Student: The target is a type II toxin-antitoxin system HicB family antitoxin from Dyadobacter: MKKPKIVLEVIKEEDGFSAIADIDDKFIGTQGDNMDELKQNILEVVNLTFSEDGFTYSIDEIELRLPIEKPETLLH

The starting design is an antibody Fv: VH: QVQLVQSGAEVKKPGASVKVSCKASGYTFTDSYMHWVRQAPGQGLEWMGRINANNGNTKYAPRLQDRVTMTRDTSTSTVYMELSSLRSEDTAVYYCARSYHSNPASMDYWGQGTTVTVSS VL: DVVMTQSPLSLPVTLGQPASISCKSSQSLQLTKERSMLNWFQQRPGQSPRRLIYEASKRDSGVPDRFSGSGSGTDFTLKISRVEAEDVGVYYCMQGRHSRPTFGQGTRLEIK

The predicted pose of the binder on its target:
């Protein structure tokens, strides 16, 4: 009944990006050449995955956990 | 219902360029990538590149990137592949093939092919 | 680039008998635990390629159930349970896990 919260882990690859999640025992994944392509592909795979449950997502309803950037140097 | 209809056969001299078209129908053109794959006589399949029909972004095979250009026209649902500086080794059947954004490398529907012959 | 190696390259089969084609990749094709980004295509004589199997084991609509795909990681198999005359052609595996798709060399299936 309740619409699941969608969170995907973004992984930087040599020639692009992957996004993966494990949500309610569904393994969701896709790829993109860059972040704009990845977001388009994420939107499609999420909606295909959850359409049978009657849910539709927009990109702003999907959280992307981006790769960790290099931390700032701390002074001791 | 899905159709990918390619332009007709071409005969070219070495050093010329060829531009092959692929007109899509029966689906939402902008929800897809279009790939180009070629097959030299008696040979296997070689991926040339792809274009995102939505935004026009391209990725090309490194061996061809200096000579290949892919474009699309959303008003006519048509993709174009242009290969310049043609050589005899470019003699092949050239296929367009679509994929959805959710499975961006899996080519699920193919055009009829366009024979390009490069002869001196 | 990921190298895709098919065996055998030539496969003569008697009508009604099973056929099996191996495809090995130089790198893992797993996108997720359950998604192997391996495709199988059929090219009948004089025709365009047709996708048969995607994600290693998922049959396309309209593909007869005598075709089945299996495998994960780096080792994949296409099986035809009972070869029919219309199955003559060349079969290609292709990886879609890495950003530049690559094909196997093809396996020519012939009726002997």
């Amino acid at each position: 009944m309740k619409k699941p919260k969608i969170v995907l882990e973004v992984i930087k690859e040599e020639d692009g990006f992957s996004a993966i999640a494990d949500i309610d025992d569904k393994f969701i994944g896709t790829q993109g050449d860059n972040m704009d392509e990845l977001k388009q592909n994420i939107l499609e795979v999420v909606n295909l995955t959850f359409s049978e449950d009657g849910f539709t997502y927009s990109i702003d309803e999907i959280e992307l956990r981006l790769p960790i950037e290099k931390p700032e140097t701390l002074l001791h | 219902q899905v159709q990918l209809v390619q332009s007709g056969a071409e005969v070219k001299k070495p050093g010329a360029s060829v531009k092959v078209s692929c007109k899509a129908s029966g689906y939402t053109f902008t929800d897809s990538y279009m790939h180009w794959v070629r097959q030299a006589p008696g040979q296997g399949l070689e991926w040339m590149g792809r274009i995102n029909a939505n935004n026009g972004n391209t990725k090309y095979a490194p061996r061809l990137q200096d000579r290949v250009t892919m474009t699309r026209d959303t008003s006519t649902s048509t993709v174009y592949m242009e290969l310049s500086s043609l050589r005899s080794e470019d003699t092949a059947v050239y296929y367009c093939a679509r994929s959805y954004h959710s499975n961006p490398a899996s080519m699920d529907y193919w055009g009829q092919g366009t024979t390009v012959t490069v002869s001196s | 680039d990921v190298v895709m190696t098919q065996s055998p390259l030539s496969l003569p089969v008697t009508l009604g008998q099973p056929a099996s084609i191996s495809c090995k990749s130089s790198q893992s094709l797993q996108l997720t635990k359950e998604r192997s980004m391996l495709n199988w295509f059929q090219q009948r004589p004089g025709q365009s390629p047709r996708r048969l199997i995607y994600e290693a084991s998922k049959r396309d609509s309209g593909v007869p159930d005598r075709f089945s795909g299996s495998g994960s990681g780096t080792d994949f198999t296409l099986k035809i349970s009972r070869v029919e005359a219309e199955d003559v052609g060349v079969y290609y595996c292709m990886q879609g896990r890495h950003s530049r798709p690559t094909f196997g060399q093809g396996t020519r299936l012939e009726i002997k």

How does it sit on the target?

Tutor: Every structure and binding effect here is computed, not measured. H: and L: mark the binder's heavy and light chains, each numbered sequentially, and target residues have no prefix.

The binder meets several acidic side chains. H:Arg50 and H:Lys59 form salt bridges with Asp33, L:Arg97 with Glu13, and L:Arg100 with Asp15, while H:Tyr33, H:Asn52 and H:Asn57 hydrogen-bond to Glu37. CDR-H3 reaches the helix at Asn41, Glu44 and Val45, and CDR-L1 lies along the strand from Phe27 to Gln31.

Student: L:Ser99 in CDR-L3 packs against Asp15 and hydrogen-bonds to it. Any binding benefit from L:S99A?

Tutor: None, it's a predicted liability, and no reliable pose emerges. Alanine lacks the hydroxyl, so the lost hydrogen bond is a likely cause.

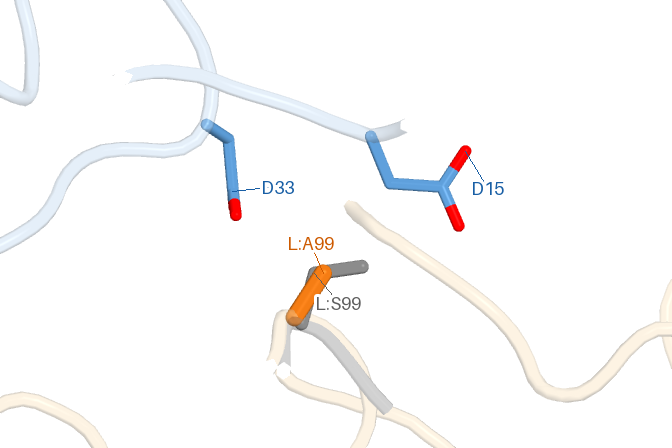
L:S99A is laid onto the parent pose near Asp15 and Asp33, with the old side chain gray, the new one orange and target residues blue. These views use one predicted model apiece and draw its polar contacts as dashes; the discussion ignores those that don't recur across predictions.

Student: H:Tyr33 in CDR-H1 rests on Glu37 as well as bonding to it, and H:Asn54 in CDR-H2 grazes Gln40. Is H:Y33D+H:N54D expected to enhance or reduce affinity?

Tutor: It's expected to reduce it. The placement is uncertain, but the acidic surface may repel either new carboxylate.

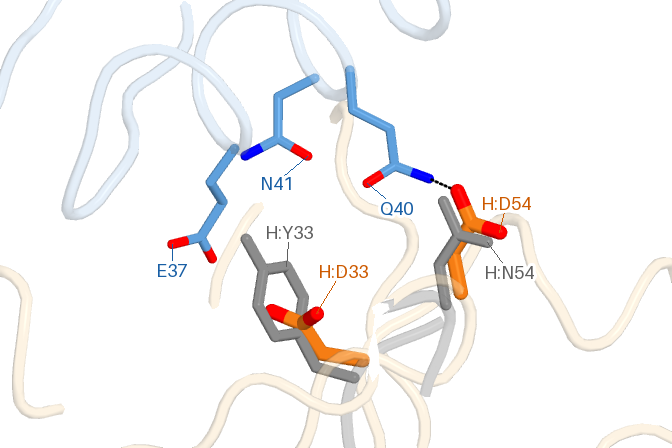
H:Y33D+H:N54D is shown with Glu37, Gln40 and Asn41.

Student: H:Lys59 pairs with Asp33 and bonds to Asp15's backbone, while L:Leu31 covers Gly29, Thr30 and Gln31. Does binding survive H:K59S+L:L31I intact?

Tutor: No, predicted binding weakens, with no dependable pose. Serine cannot keep the salt bridge, and isoleucine's branching may suit the strand less well. Either could be responsible.

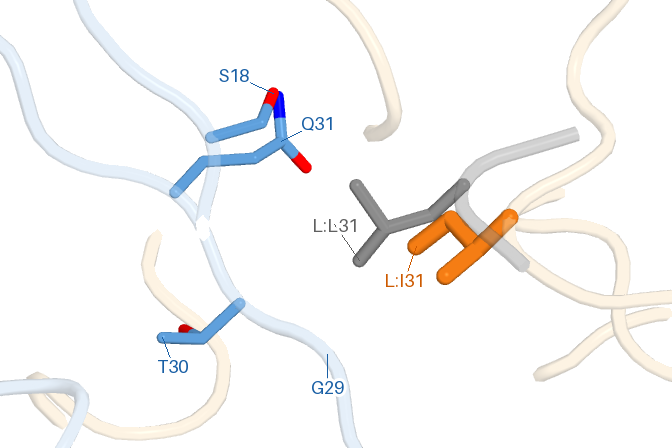
L:L31I is overlaid on the parent pose beside Ser18, Gly29, Thr30 and Gln31.

Student: L:Arg97 pairs with Glu13, and its backbone bonds to Gln31. How does L:L31Y+L:R97H, which also replaces that strand-covering leucine, compare with the parent sequence?

Tutor: It falls short in predicted affinity. Its contacts are unresolved, but histidine, shorter and mostly neutral, is probably a poorer partner for Glu13, and tyrosine may crowd the strand.

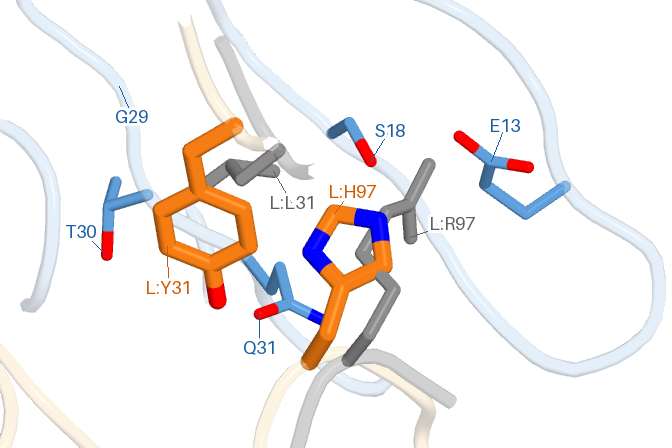
L:L31Y+L:R97H is laid onto the parent pose with Glu13, Ser18, Gly29, Thr30 and Gln31.

Student: H:Ser102 in CDR-H3 sits against Glu44 and Val45, its backbone bonding to Thr30 and Glu44. Any benefit from H:S102R+L:L31Y?

Tutor: None, it's a computed liability without a trustworthy pose. Arginine might seem to suit Glu44, but both mutations add bulk where the parent is already in contact.

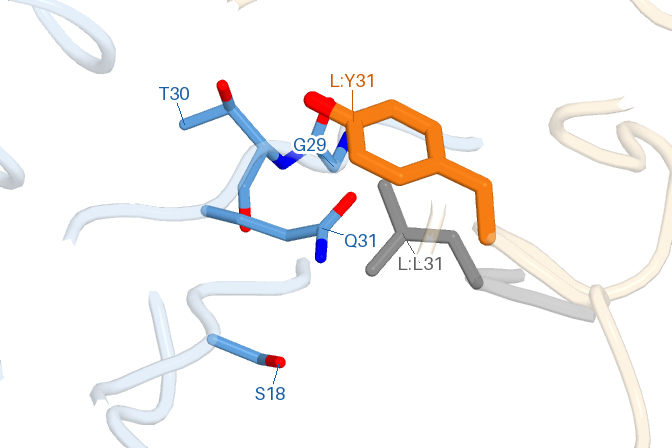
L:L31Y appears on the parent pose near Ser18 and Gly29 to Gln31.

Student: H:Tyr33 hydrogen-bonds to Glu37, and L:Arg35 to Gly29's backbone. Should H:Y33F+L:R35K raise or lower affinity?

Tutor: It's expected to lower it, and the docking is unclear. Both changes are conservative, yet removing the hydroxyl and the guanidinium could cost either hydrogen bond.

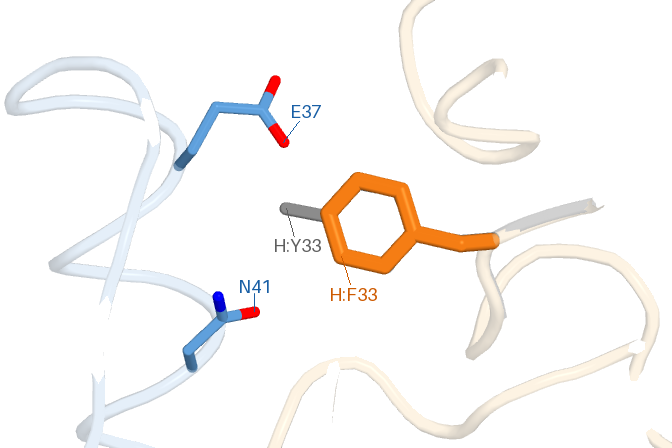
H:Y33F is overlaid on the parent pose beside Glu37 and Asn41.

Student: H:Asn55 in CDR-H2 only brushes Glu37 and Gln40. Does binding hold up under H:N55R+L:L31Y?

Tutor: No, it's predicted to weaken, with no settled pose. Every variant carrying L:L31Y so far loses ground, which casts suspicion on the tyrosine, though none isolates it.

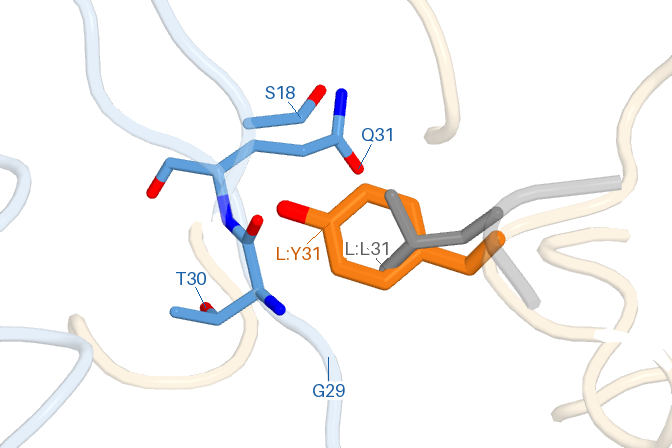
L:L31Y is set on the parent pose with Ser18, Gly29, Thr30 and Gln31.

Student: L:S99R swaps the serine bonded to Asp15 for a positive charge. How does it compare with the parent sequence?

Tutor: Its modelled affinity falls short, and no new salt bridge can be established from so uncertain a pose. Since alanine also loses, the position probably needs both small size and a hydroxyl.

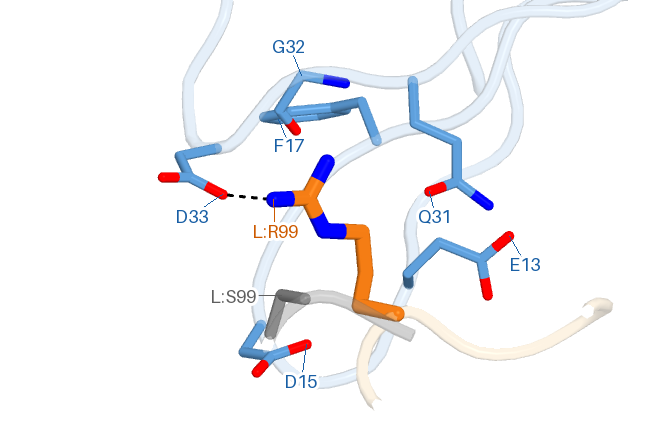
L:S99R is shown among Glu13, Asp15, Phe17, Gln31, Gly32 and Asp33.

Student: Any benefit from L:L31N alone, at the leucine covering Gly29 to Gln31?

Tutor: None, it's a predicted liability. No clear pose results, but asparagine is similar in size and polar, which suggests that leucine's hydrophobic packing matters.

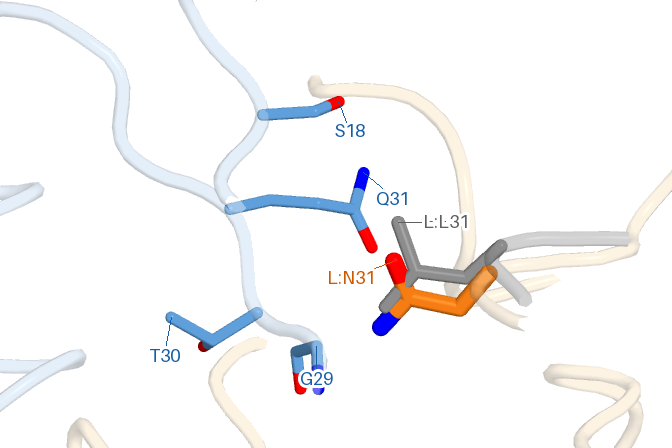
L:L31N is laid onto the parent pose near Ser18 and Gly29 to Gln31.

Student: L:Gly96 in CDR-L3 scarcely reaches Gln31. Is L:G96S expected to be affinity-enhancing or affinity-reducing?

Tutor: It's expected to be reducing. The variant has no reliable placement, and that faint contact doesn't explain the loss.

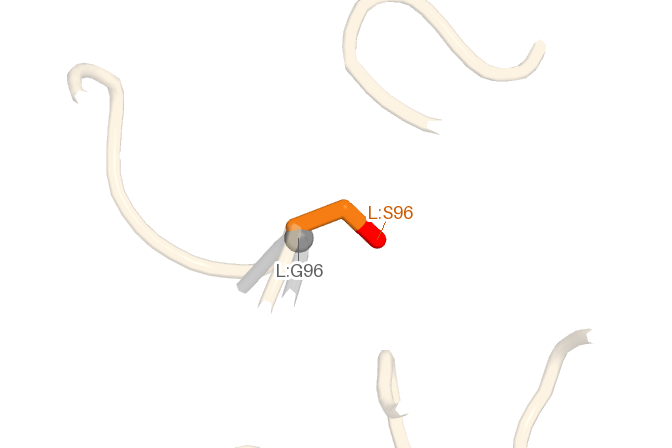
L:G96S is shown with no target residue close enough to draw.

Student: H:Asn103 in CDR-H3 has no consistent target contact, and L:Glu34 in CDR-L1 leans on Phe27. Does binding survive H:N103L+L:E34L intact?

Tutor: Yes, and predicted binding improves greatly, so this becomes the parent sequence. H:Leu103 packs against Gly29 and Thr30 and makes a backbone-to-backbone hydrogen bond with Gly29, while L:Leu34 makes no lasting contact. The heavy-chain leucine plausibly anchors the loop along the strand, but the two mutations' contributions cannot be separated.

The pose also shifts. H:Tyr33 now rests on Gln31 instead of Glu37, and the backbone bonds from H:His101 to Asn41 and H:Ser102 to Thr30 disappear. H:Asp31 comes up against Glu44, putting two negative charges together.

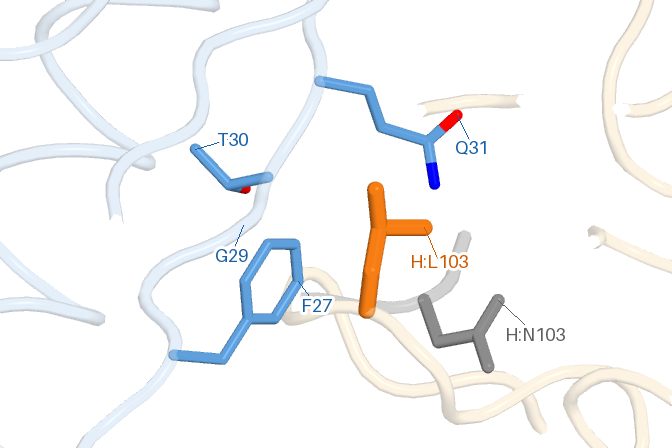
H:N103L is shown with Phe27, Gly29, Thr30 and Gln31, the old binder laid onto the new pose.

Student: H:D31N changes that CDR-H1 aspartate beside Glu44. How does it compare with the new parent sequence?

Tutor: It outperforms it in predicted affinity and is carried forward. H:Asn31 still packs against Glu44. With nearly the same shape and no charge, it probably keeps the fit while relieving repulsion.

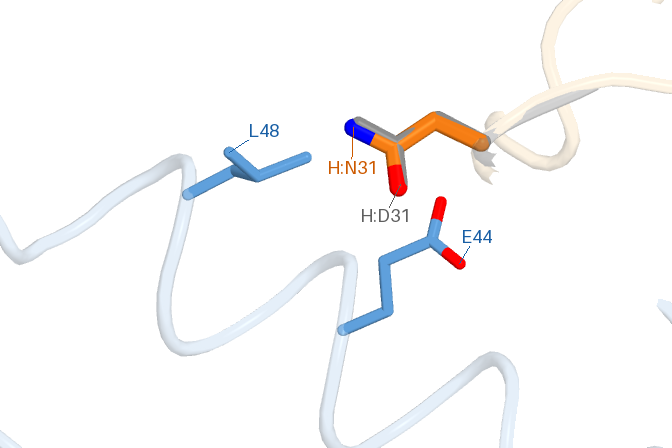
H:D31N is shown beside Glu44 and Leu48.

Student: H:Tyr33 now lies against Gln31 and hydrogen-bonds to Glu37 and Asn41. Any benefit from H:Y33D here?

Tutor: None, it's a large predicted liability. The aspartate holds no steady contact, probably being too short and repelled by Glu37. The pose shifts, separating H:Asn31 from Glu44 and breaking the bonds from H:Arg50 to Asp33 and H:Asn52 to Glu37. New hydrogen bonds from H:Asn55 to Asn41 and H:Ser102's backbone to Gln31 apparently don't compensate.

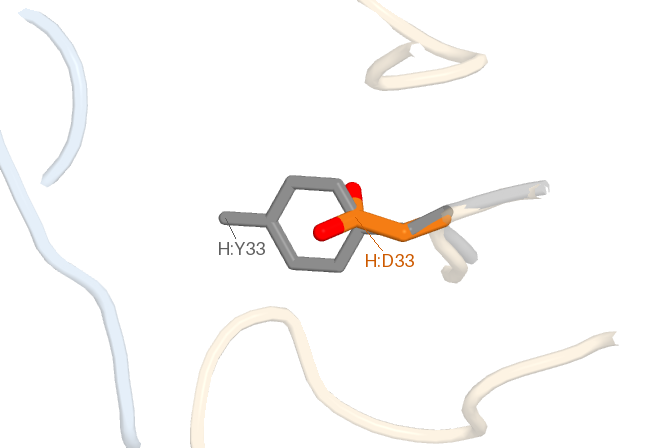
H:Y33D is shown with the old binder laid onto the new pose and no target residue near enough to draw.

Student: H:Asn31 packs against Glu44. Should H:N31S enhance or reduce affinity?

Tutor: It's expected to reduce it. Serine hardly reaches Glu44, so beyond being neutral, the side chain seems to need enough length to pack.

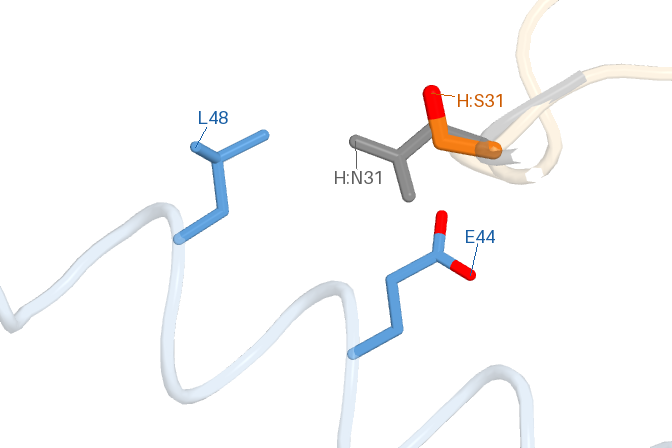
H:N31S is shown with Glu44 and Leu48.

Student: H:Asn57 in CDR-H2 bonds to Glu37, and L:Leu31 now sits against Ile20 and Phe27. Does binding survive H:N57P+L:L31D?

Tutor: No, it weakens sharply in the prediction, leaving no credible pose. Proline cannot donate that hydrogen bond and may distort the loop, while aspartate brings charge to a hydrophobic patch. Either could dominate.

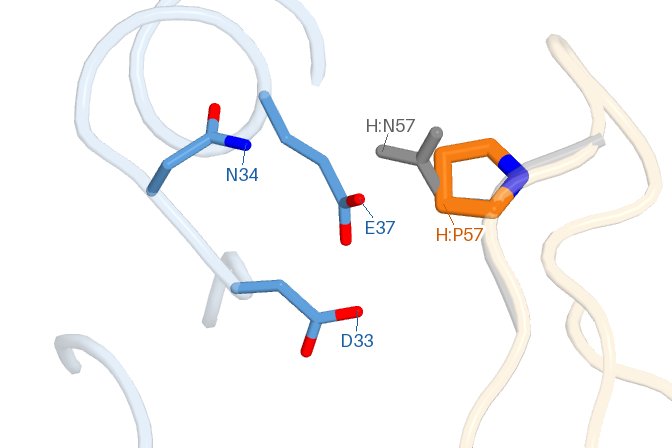
H:N57P is overlaid on the parent pose near Asp33, Asn34 and Glu37.

Student: H:Y33R replaces the tyrosine touching Gln31, Glu37 and Asn41. How does it compare with the parent sequence?

Tutor: It falls short in computed affinity. The arginine packs and hydrogen-bonds with Gln31 and forms a salt bridge with Asp33. H:Asn52 gains a bond to Asp33 and H:Asn54 one to Glu37, while H:Asn31 trades packing on Glu44 for a hydrogen bond. However, the tyrosine's bonds are gone, and H:Asn55 and H:Asn57 both release Glu37. That network may be worth more than the added charge pair.

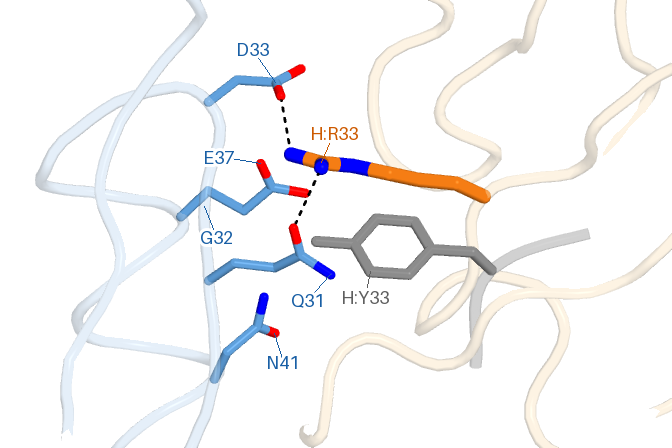
H:Y33R is shown among Gln31, Gly32, Asp33, Glu37 and Asn41.

Student: Any benefit from H:Y33D+L:R97Q, replacing the same tyrosine and the arginine paired with Glu13?

Tutor: None, it's a severe predicted liability with no dependable pose. H:Y33D is very damaging alone, and losing the Glu13 salt bridge may add to that.

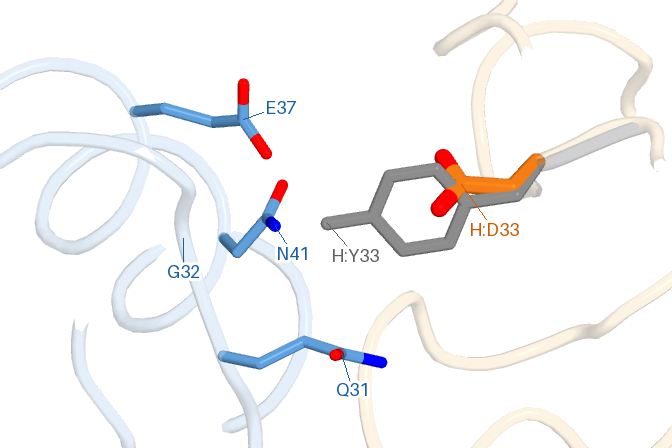
H:Y33D is laid onto the parent pose near Gln31, Gly32, Glu37 and Asn41.

Student: Which design comes out best overall?

Tutor: The one carrying H:D31N+H:N103L+L:E34L. It is predicted to bind far better than the start, with moderate confidence in its modelled interface. Its sequence is: VH: QVQLVQSGAEVKKPGASVKVSCKASGYTFTNSYMHWVRQAPGQGLEWMGRINANNGNTKYAPRLQDRVTMTRDTSTSTVYMELSSLRSEDTAVYYCARSYHSLPASMDYWGQGTTVTVSS VL: DVVMTQSPLSLPVTLGQPASISCKSSQSLQLTKLRSMLNWFQQRPGQSPRRLIYEASKRDSGVPDRFSGSGSGTDFTLKISRVEAEDVGVYYCMQGRHSRPTFGQGTRLEIK

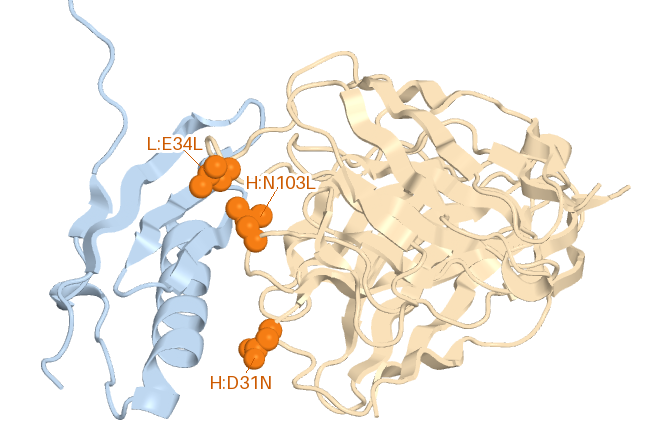
The final complex shows the target in pale blue and the binder in pale orange, with side chains that differ from the start as orange spheres.

Student: So what does this target want from a binder?

Tutor: The predictions favor positive partners for one group of acids: H:Arg50 and H:Lys59 for Asp33, L:Arg97 for Glu13, and L:Arg100 for Asp15, helped by the small, hydroxyl-bearing L:Ser99. Along the helix they favor uncharged polar side chains. H:Tyr33, H:Asn52, H:Asn55 and H:Asn57 bond to Glu37, H:His101 bonds to Asn41 and Glu44, and H:Asn31 packs against Glu44. On the strands they favor hydrophobic packing, with L:Leu31 on Ile20 and Phe27, and H:Leu103, which arrives together with L:Leu34, on Gly29 and Thr30.

They disfavor negative charge beside Glu37 or Glu44, replacing H:Tyr33 or L:Leu31, and adding arginine merely because an acid is nearby.